Tuning an antibody Fv against a Carboxydocella nucleotidyltransferase domain protein

The starting design is an antibody Fv that sits with loops from both chains against its target, a polymerase beta nucleotidyltransferase domain-containing protein from Carboxydocella. Nothing here comes from experiment: the structures and binding effects are all computational predictions.

Starting design: VH: EVQLQQSGPELVKPGASVKISCKASGYTSTDVYMNWVKQSHGKNLEWIGLIDLDNGNTRYNQKFKGKATLTVDKSSRTAYMELLSLTSEDSAVYYCARSRVYKQFFYVWGAGTTVTVSS VL: DIQMTQTTSSLSASLGDRVTISCRASQDIGVFVHWYQQKPDGTVNLLIFYASRLYSGVPSRFSGSGSGTDYSLTISNLEQEDIATYFCQQTYSKTYTFGGGTKLEIK

Target: MSKESIYSLEDIKNKLEPIFRKFGLKRAAVFGSYARKEASMSSDVDLLVLLDDTFELEKYLKFEAAVKRALKKNVDILEYRCINPVMRDDILKEAIEIYGNKRQENTPGNS

Predicted structure:
């Protein structure tokens, strides 16, 4: 199958960064097939996110919808706190950070 | 959506082996595990192990090593569980259940396969 | 192995009641607790994952809570279709384990 819509990591970063800022994320990374450079046109984007305590159910659902709309692909969102301990080292080793760093954003959430 | 189709009930003699199957219907996802679960006489559920449907890698509950062998036919993505050296203690309903590799919960279950070991 | 204990094996309640089913882990397992419903015909469905998240298509009368070692499933406004056995599961460790189940009956 020929495809031209496999995003680069830079594409993903550029499309999602405004959303991460709007929702006040501290960090985000790509893992899975996109991080391993094994993605196909049918691959989900696996997204690792650090969310703060302002993310109650409704805020989370709005965030998820915004991410899916921006990429127009299936996105599998995993919070850092939900990384299974058995897989933690493997996931973190392959993860490629696309937002944030050790320093926390000074403005927690914005709208 | 995804449904899991398990092979039919098995009536077997002690000492024999049995191999049961589980296949997902619908379109294929990557990065999924097939899990296997034993339920004896409507009692506790016991996790047997899992297999990665793409690469065939397995992880077993230590209690079931030597009893159960998990395999996959990668082309059809059909998962199999073989139970060896059957005894009456192996009589149970065996479920397959799917999880994503990165998420551990079992979001879809098969209907179960009843294995009866008759003396 | 991490032991998951559901001390109540059987529970009777009336339609419209609020019921709470408890599950205790033998150690801190964080969010790695999931709840399943097994109907009388053997059909098993996921209800709650990561302790408190409602799975898609599950009625909002189901909710989960807890942390550390103590977890619960709550069913508000009990309905006839809720007759089932409810199991908790941990996936924190390499060997997943289930609670013994709580059978819910309607009076």
């Amino acid at each position: 199958m020929s495809k031209e819509s496999i995003y680069s990591l830079e594409d993903i970063k550029n499309k999602l960064e405004p959303i991460f800022r709007k929702f006040g994320l501290k960090r985000a990374a790509v893992f899975g097939s996109y991080a391993r450079k094994e993605a196909s046109m049918s691959s989900d984007v696996d997204l690792l996110v650090l969310l703060d305590d302002t993310f109650e159910l409704e805020k989370y659902l709005k965030f998820e919808a915004a991410v899916k709309r921006a990429l127009k692909k299936n996105v599998d969102i995993l919070e850092y706190r939900c990384i299974n301990p058995v897989m933690r080292d493997d996931i973190l080793k392959e993860a490629i950070e696309i937002y944030g760093n050790k320093r926390q954003e000074n403005t927690p959430g914005n709208s | 959506e995804v449904q899991l189709q398990q092979s039919g009930p098995e009536l077997v003699k002690p000492g024999a082996s049995v191999k049961i199957s589980c296949k997902a219907s619908g379109y294929t996802s990557t990065d999924v595990y097939m899990n296997w679960v034993k339920q004896s006489h409507g009692k506790n559920l016991e996790w047997i192990g899992l297999i990665d449907l793409d690469n065939g890698n397995t992880r077993y509950n230590q209690k079931f090593k030597g009893k159960a062998t998990l395999t996959v036919d990668k082309s059809s993505r059909t998962a199999y569980m073989e139970l060896l050296s059957l005894t009456s203690e192996d009589s149970a309903v065996y479920y397959c259940a799917r999880s994503r590799v990165y998420k551990q919960f079992f979001y879809v279950w098969g209907a179960g396969t009843t294995v009866t070991v008759s003396s | 192995d991490i032991q998951m204990t559901q001390t109540t094996s059987s529970l009777s309640a009336s339609l419209g009641d609020r019921v709470t089913i408890s599950c205790r882990a033998s150690q801190d397992i964080g969010v790695f607790v999931h709840w399943y419903q097994q109907k009388p015909d053997g059909t098993v469905n996921l209800l709650i994952f990561y302790a408190s998240r409602l799975y898609s298509g599950v009625p909002s009368r189901f909710s989960g809570s807890g942390s550390g070692t103590d977890y619960s499933l709550t069913i508000s406004n009990l309905e006839q279709e809720d007759i089932a056995t409810y199991f908790c599961q941990q996936t924190y460790s390499k060997t997943y384990t289930f609670g013994g189940g709580t059978k819910l009956e309607i009076k």

Numbering runs sequentially along each chain. Antibody residues are marked VH or VL, and unmarked residues belong to the target.

In CDR-H3, VH Arg100 forms salt bridges with Asp44 and Asp76, and VH Lys103 also pairs with Asp76. VH Tyr102 nestles among Phe31, Gly32, Asp46, Met87 and Ile91. CDR-L1 and CDR-L3 cover the stretch from Cys82 to Val86, while VL Arg53 in CDR-L2 reaches Glu79. Each candidate is built on and compared with the reference, the best design so far.

1. Q: What happens with VH Arg100 to Ala and VL Ser93 to Tyr? A: The candidate ranks worse, so the starting design remains the reference. Alanine gives up the salt bridges to Asp44 and Asp76. In CDR-L3, the new tyrosine takes over from VL Lys94 against Val86, and the VL Tyr92 backbone gains a hydrogen bond to Asn84, but VH Tyr102 loses Met87. Lost charge pairing is a likely cause, though neither mutation is isolated.

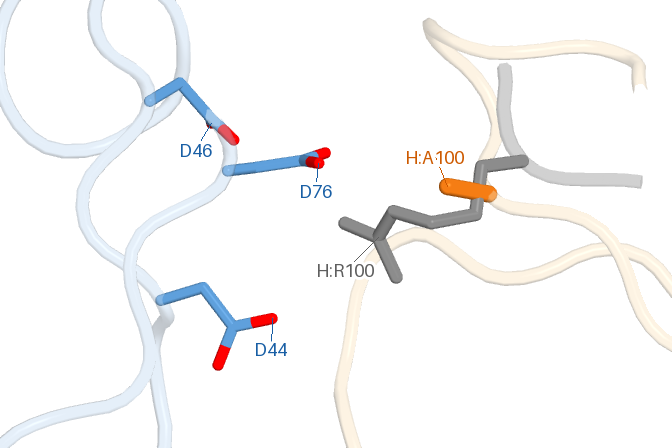
VH Arg100 to Ala near Asp44, Asp46 and Asp76, with the old side chain gray, the new one orange and target residues blue. Each close-up shows one of several predicted models, with close polar atoms joined by dashes; some don't hold up in repeat predictions, and the text doesn't count them.

2. Q: How does VL Phe32 to Gln, in CDR-L1, fare? A: It is computed to be favorable and becomes the reference. The phenyl ring lies across Cys82 through Pro85, whereas glutamine rests against Asn84 and hydrogen bonds to the Cys82 backbone. An amide may suit this spot because it can satisfy exposed backbone groups. Elsewhere, VL Val31 eases away from Cys82, and new hydrogen bonds join VH Ser29 to Asp44 and VL Arg53 to the Phe55 backbone.

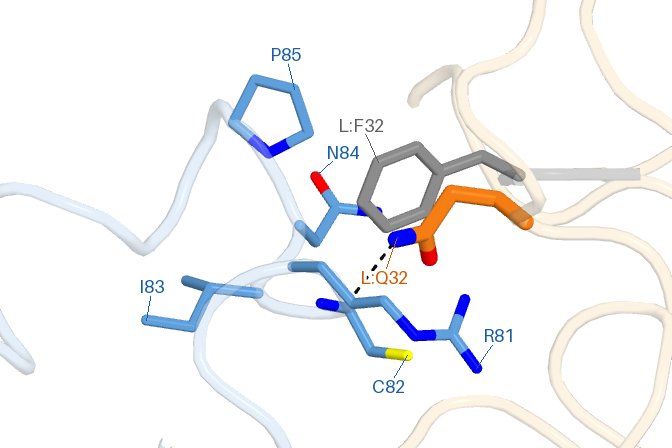
VL Phe32 to Gln beside target residues Arg81 through Pro85.

3. Q: What does VL Arg53 to Tyr do? A: It ranks about the same, and the reference stays. Arginine pairs with Glu79, touches Tyr60 and bonds to the Phe55 backbone, but sits near the positive Arg81. Tyrosine instead hydrogen bonds to Glu79 and Arg81 and replaces VL Leu54 against Leu57. The new bonds and relief from repulsion plausibly offset the losses.

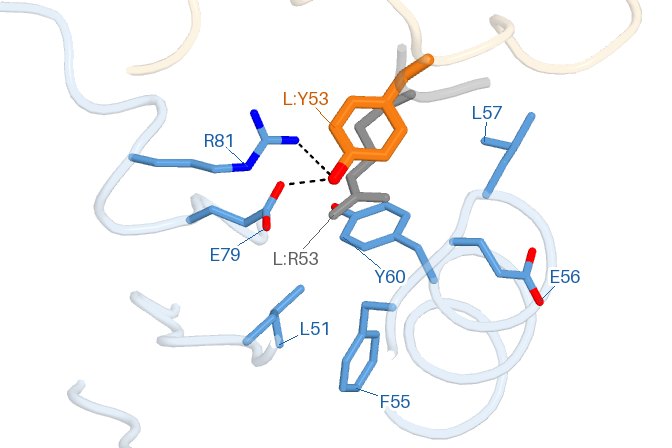
VL Arg53 to Tyr among Phe55, Leu57, Tyr60, Glu79 and Arg81.

4. Q: What about VH Arg100 to Asp with VL Leu54 to Phe? A: This is expected to be a far weaker binder and is dropped. Aspartate removes the salt bridges and puts a negative charge beside Asp76. Phenylalanine keeps the CDR-L2 contact with Leu57, though VL Arg53 loses its bond to Phe55. Charge reversal is the likelier culprit, but the added ring may contribute.

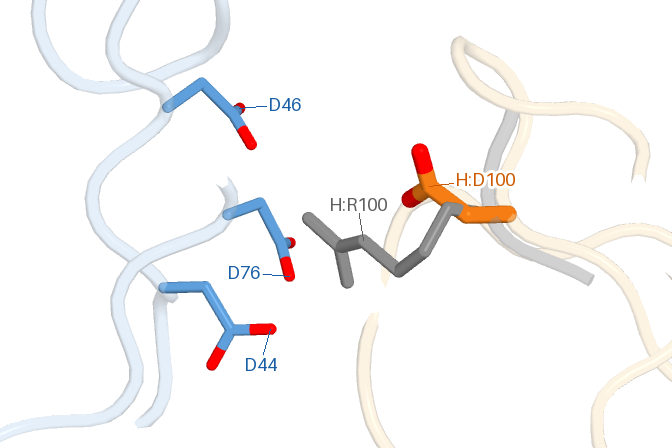
VH Arg100 to Asp facing Asp44, Asp46 and Asp76.

5. Q: How do VH Gln104 to Leu and VL Val31 to Pro compare with the reference? A: Together they are expected to enhance affinity, and both are carried forward. Leucine keeps the CDR-H3 contact with Asn84 and adds the nonpolar Met87. Proline settles against Arg81 and Cys82, which valine only grazes. Hydrogen bonds also appear from VL Gln32 to Asn84 and from VH Tyr27 to the Ser42 backbone. Hydrophobic contact and a stiffer CDR-L1 could both help, and their shares cannot be separated.

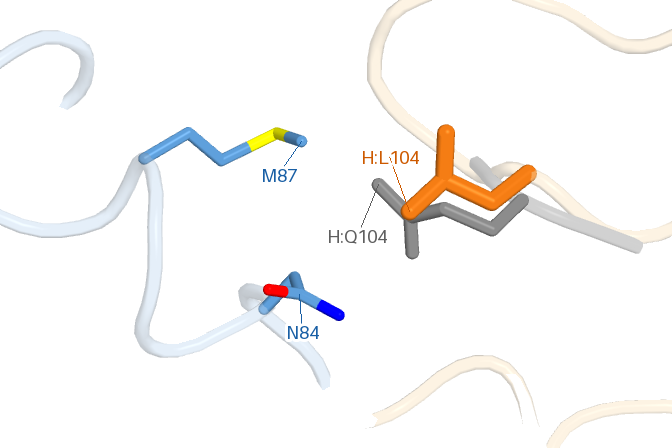
VH Gln104 to Leu next to Asn84 and Met87.

6. Q: What follows from VH Tyr107 to Ser? A: The mutation is computed to be roughly neutral and is not kept. Neither side chain at this CDR-H3 position makes lasting contact with the target, which probably explains the tolerance. VH Tyr27 loses its bond to Ser42 at no evident cost.

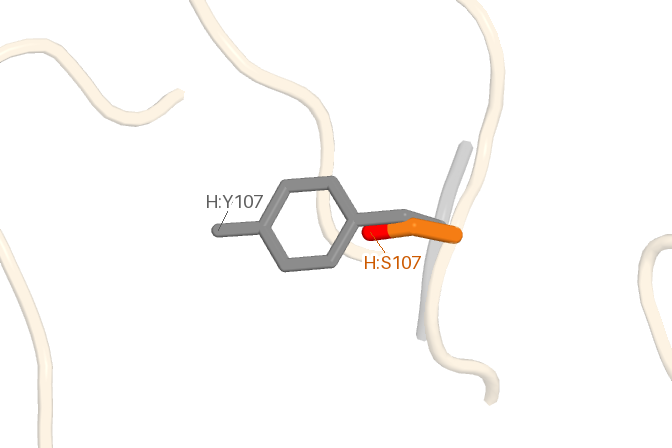
VH Tyr107 to Ser, with no target residue near enough to draw.

7. Q: How does VH Asp31 to Tyr, in CDR-H1, turn out? A: It is expected to reduce affinity, so aspartate stays. Tyrosine removes a negative charge near Asp46, leans on Ser33 and hydrogen bonds to Arg36. All of that looks helpful, so the contacts do not explain the result.

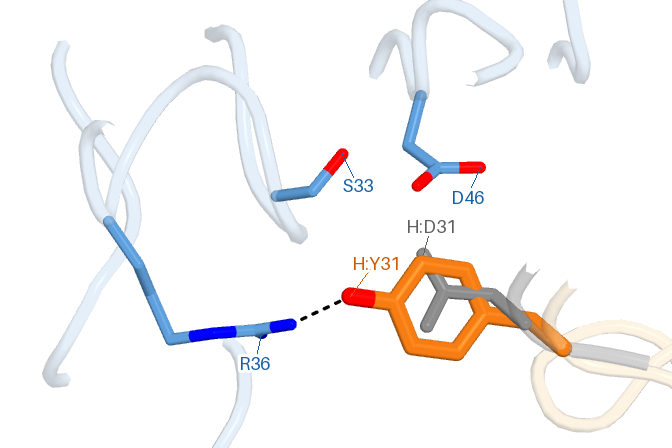
VH Asp31 to Tyr near Ser33, Arg36 and Asp46.

8. Q: What is the effect of VH Lys103 to Met? A: Predicted affinity is essentially unchanged, and lysine is retained. Methionine forfeits the salt bridge to Asp76 and the hydrogen bond to the Ile77 backbone, but lies along Asp76, Ile77 and Leu78. Broader nonpolar contact seems to compensate.

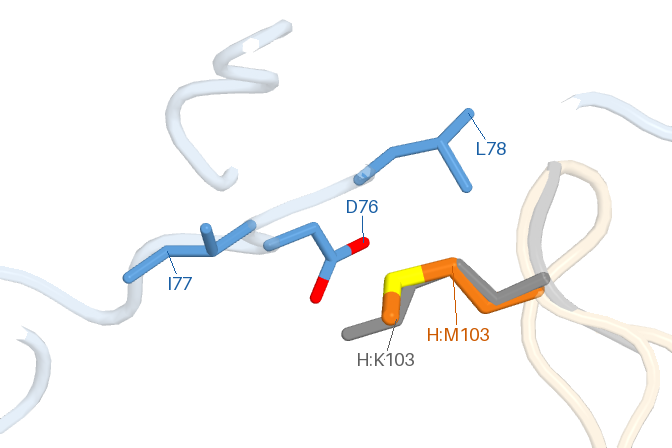
VH Lys103 to Met alongside Asp76, Ile77 and Leu78.

9. Q: Where does VH Lys103 to Arg with VL Tyr50 to Ile land? A: It ranks far worse and is set aside. Arginine preserves lysine's polar interactions and adds contact with Ile77. In CDR-L2, isoleucine still meets Cys82 but lacks tyrosine's contact with Leu78, and VL Gln32 loses its bond to Asn84. The visible losses point toward the VL mutation, without clearing the bulkier arginine.

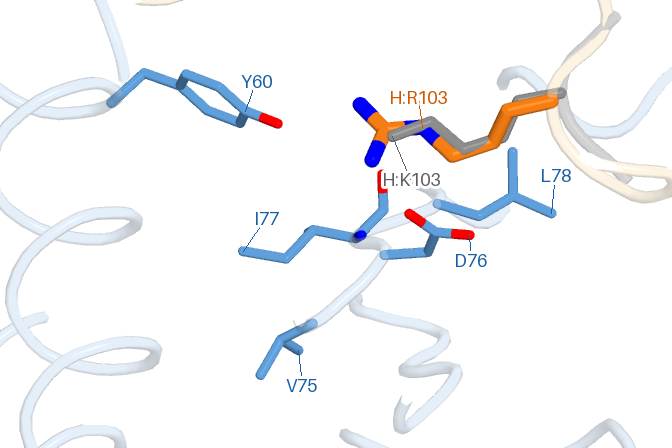
VH Lys103 to Arg with Tyr60 and Val75 through Leu78.

10. Q: What comes of VH Thr30 to Ser? A: The candidate ranks level with the reference, which is kept. This CDR-H1 position bonds to Ser42 backbone to backbone with either residue, so threonine's methyl group appears dispensable.

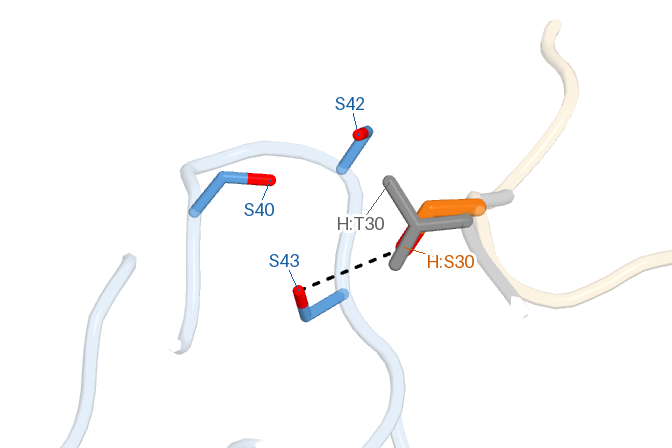
VH Thr30 to Ser beside Ser40, Ser42 and Ser43.

11. Q: How do VL Arg53 to Lys and VL Thr91 to Ser perform? A: The pair is computed to be unfavorable, and neither is adopted. Lysine keeps the Glu79 salt bridge but loses Tyr60 and the Phe55 backbone bond. Serine maintains the CDR-L3 backbone bond to Asn84. Unlike tyrosine earlier, lysine gains nothing in return for its losses, which suggests that charge alone is insufficient, although the serine could also matter.

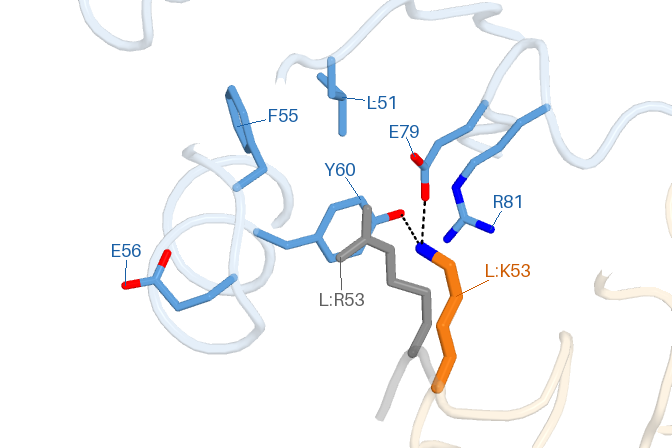
VL Arg53 to Lys among Phe55, Tyr60, Glu79 and Arg81.

12. Q: What does VL Tyr50 to Leu do on its own? A: A weaker binder is expected, so tyrosine remains. Like isoleucine in candidate 9, leucine touches Cys82 but misses Leu78. The longer aromatic side chain is probably what spans the two.

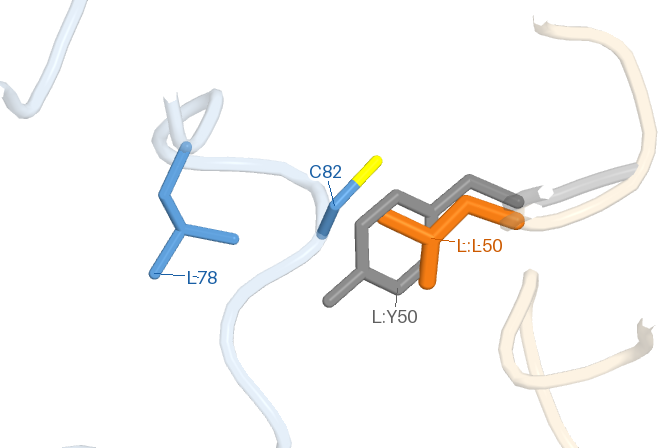
VL Tyr50 to Leu near Leu78 and Cys82.

13. Q: And VL Pro31 to Ile? A: It ranks worse, leaving proline in place. Both residues rest against Arg81 and Cys82, so the contacts offer no explanation. One possibility is that proline's ring holds the loop in a useful shape.

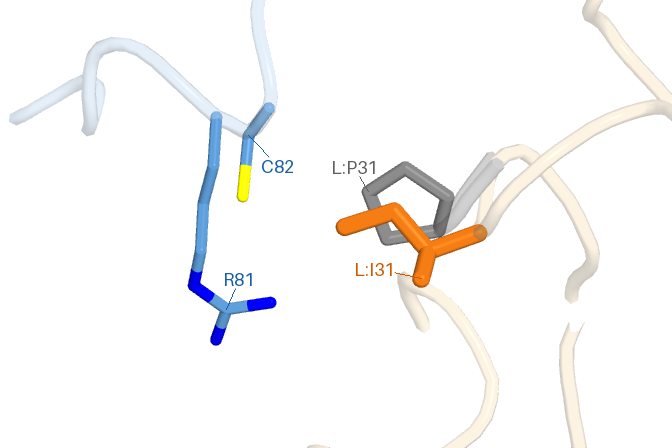
VL Pro31 to Ile beside Arg81 and Cys82.

14. Q: What results from VH Tyr27 to Phe with VL Tyr92 to Glu? A: The mutations are expected to reduce affinity and are discarded. Phenylalanine lacks a hydroxyl and loses the Ser42 bond. Glutamate stays against Pro85, but its backbone no longer bonds to Asn84, and neither does VL Gln32. Since candidate 6 tolerates losing the Ser42 bond, the disturbance around Asn84 is the more plausible cause.

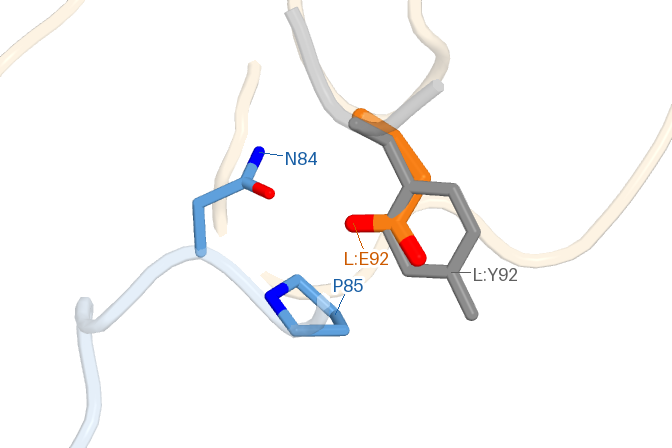
VL Tyr92 to Glu next to Asn84 and Pro85.

15. Q: How does VH Tyr102 to Asn with VL Ser52 to Trp fare? A: It is computed to be strongly unfavorable, and the reference holds. Asparagine touches Phe31 and hydrogen bonds to Asp46, but gives up Gly32, Met87, Ile91 and the bond to Arg36. The CDR-L2 tryptophan only brushes Phe55 and Arg81, much as serine skims Arg81, while VH Tyr27 and VL Arg53 lose their bonds to the target backbone. Removing the well-surrounded ring probably does most of the harm, though this is not isolated.

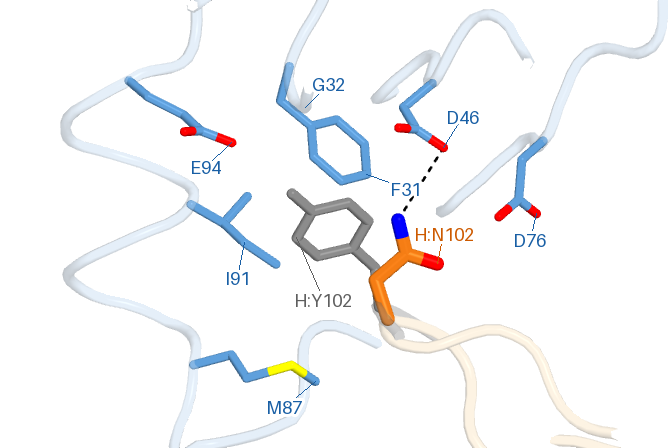
VH Tyr102 to Asn amid Phe31, Gly32, Asp46, Met87 and Ile91.

The best design overall is candidate 5, which carries VH Gln104 to Leu, VL Val31 to Pro and VL Phe32 to Gln. It ranks far better than the start, and its interface is predicted with confidence.

Final design: VH: EVQLQQSGPELVKPGASVKISCKASGYTSTDVYMNWVKQSHGKNLEWIGLIDLDNGNTRYNQKFKGKATLTVDKSSRTAYMELLSLTSEDSAVYYCARSRVYKLFFYVWGAGTTVTVSS VL: DIQMTQTTSSLSASLGDRVTISCRASQDIGPQVHWYQQKPDGTVNLLIFYASRLYSGVPSRFSGSGSGTDYSLTISNLEQEDIATYFCQQTYSKTYTFGGGTKLEIK

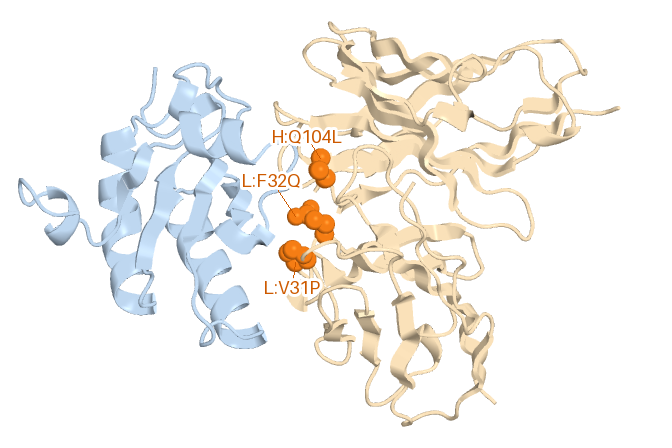
The final complex, with the target pale blue, the antibody pale orange and side chains that differ from the start as orange spheres.

On VH, the predictions favor a CDR-H3 with arginine at VH 100 facing Asp44 and Asp76, and tyrosine at VH 102 filling the space by Phe31, Met87 and Ile91. Leucine at VH 104 appears to suit Met87. All three inferences rest on paired mutations. VH 103 accepts either lysine or methionine, and VH 30 and VH 107 tolerate serine.

On VL, they favor glutamine at VL 32 to bond with the Cys82 backbone and Asn84, proline at VL 31, and tyrosine at VL 50 to span Leu78 and Cys82. VL 53 does best with a side chain that engages both Glu79 and its surroundings, as arginine and tyrosine do.

The predictions argue against removing or reversing the charge at VH 100, shrinking the rings at VH 102 or VL 50, and disturbing the hydrogen bonds around Asn84. They also disfavor tyrosine at VH 31, where better-looking contacts still give a lower-ranked design.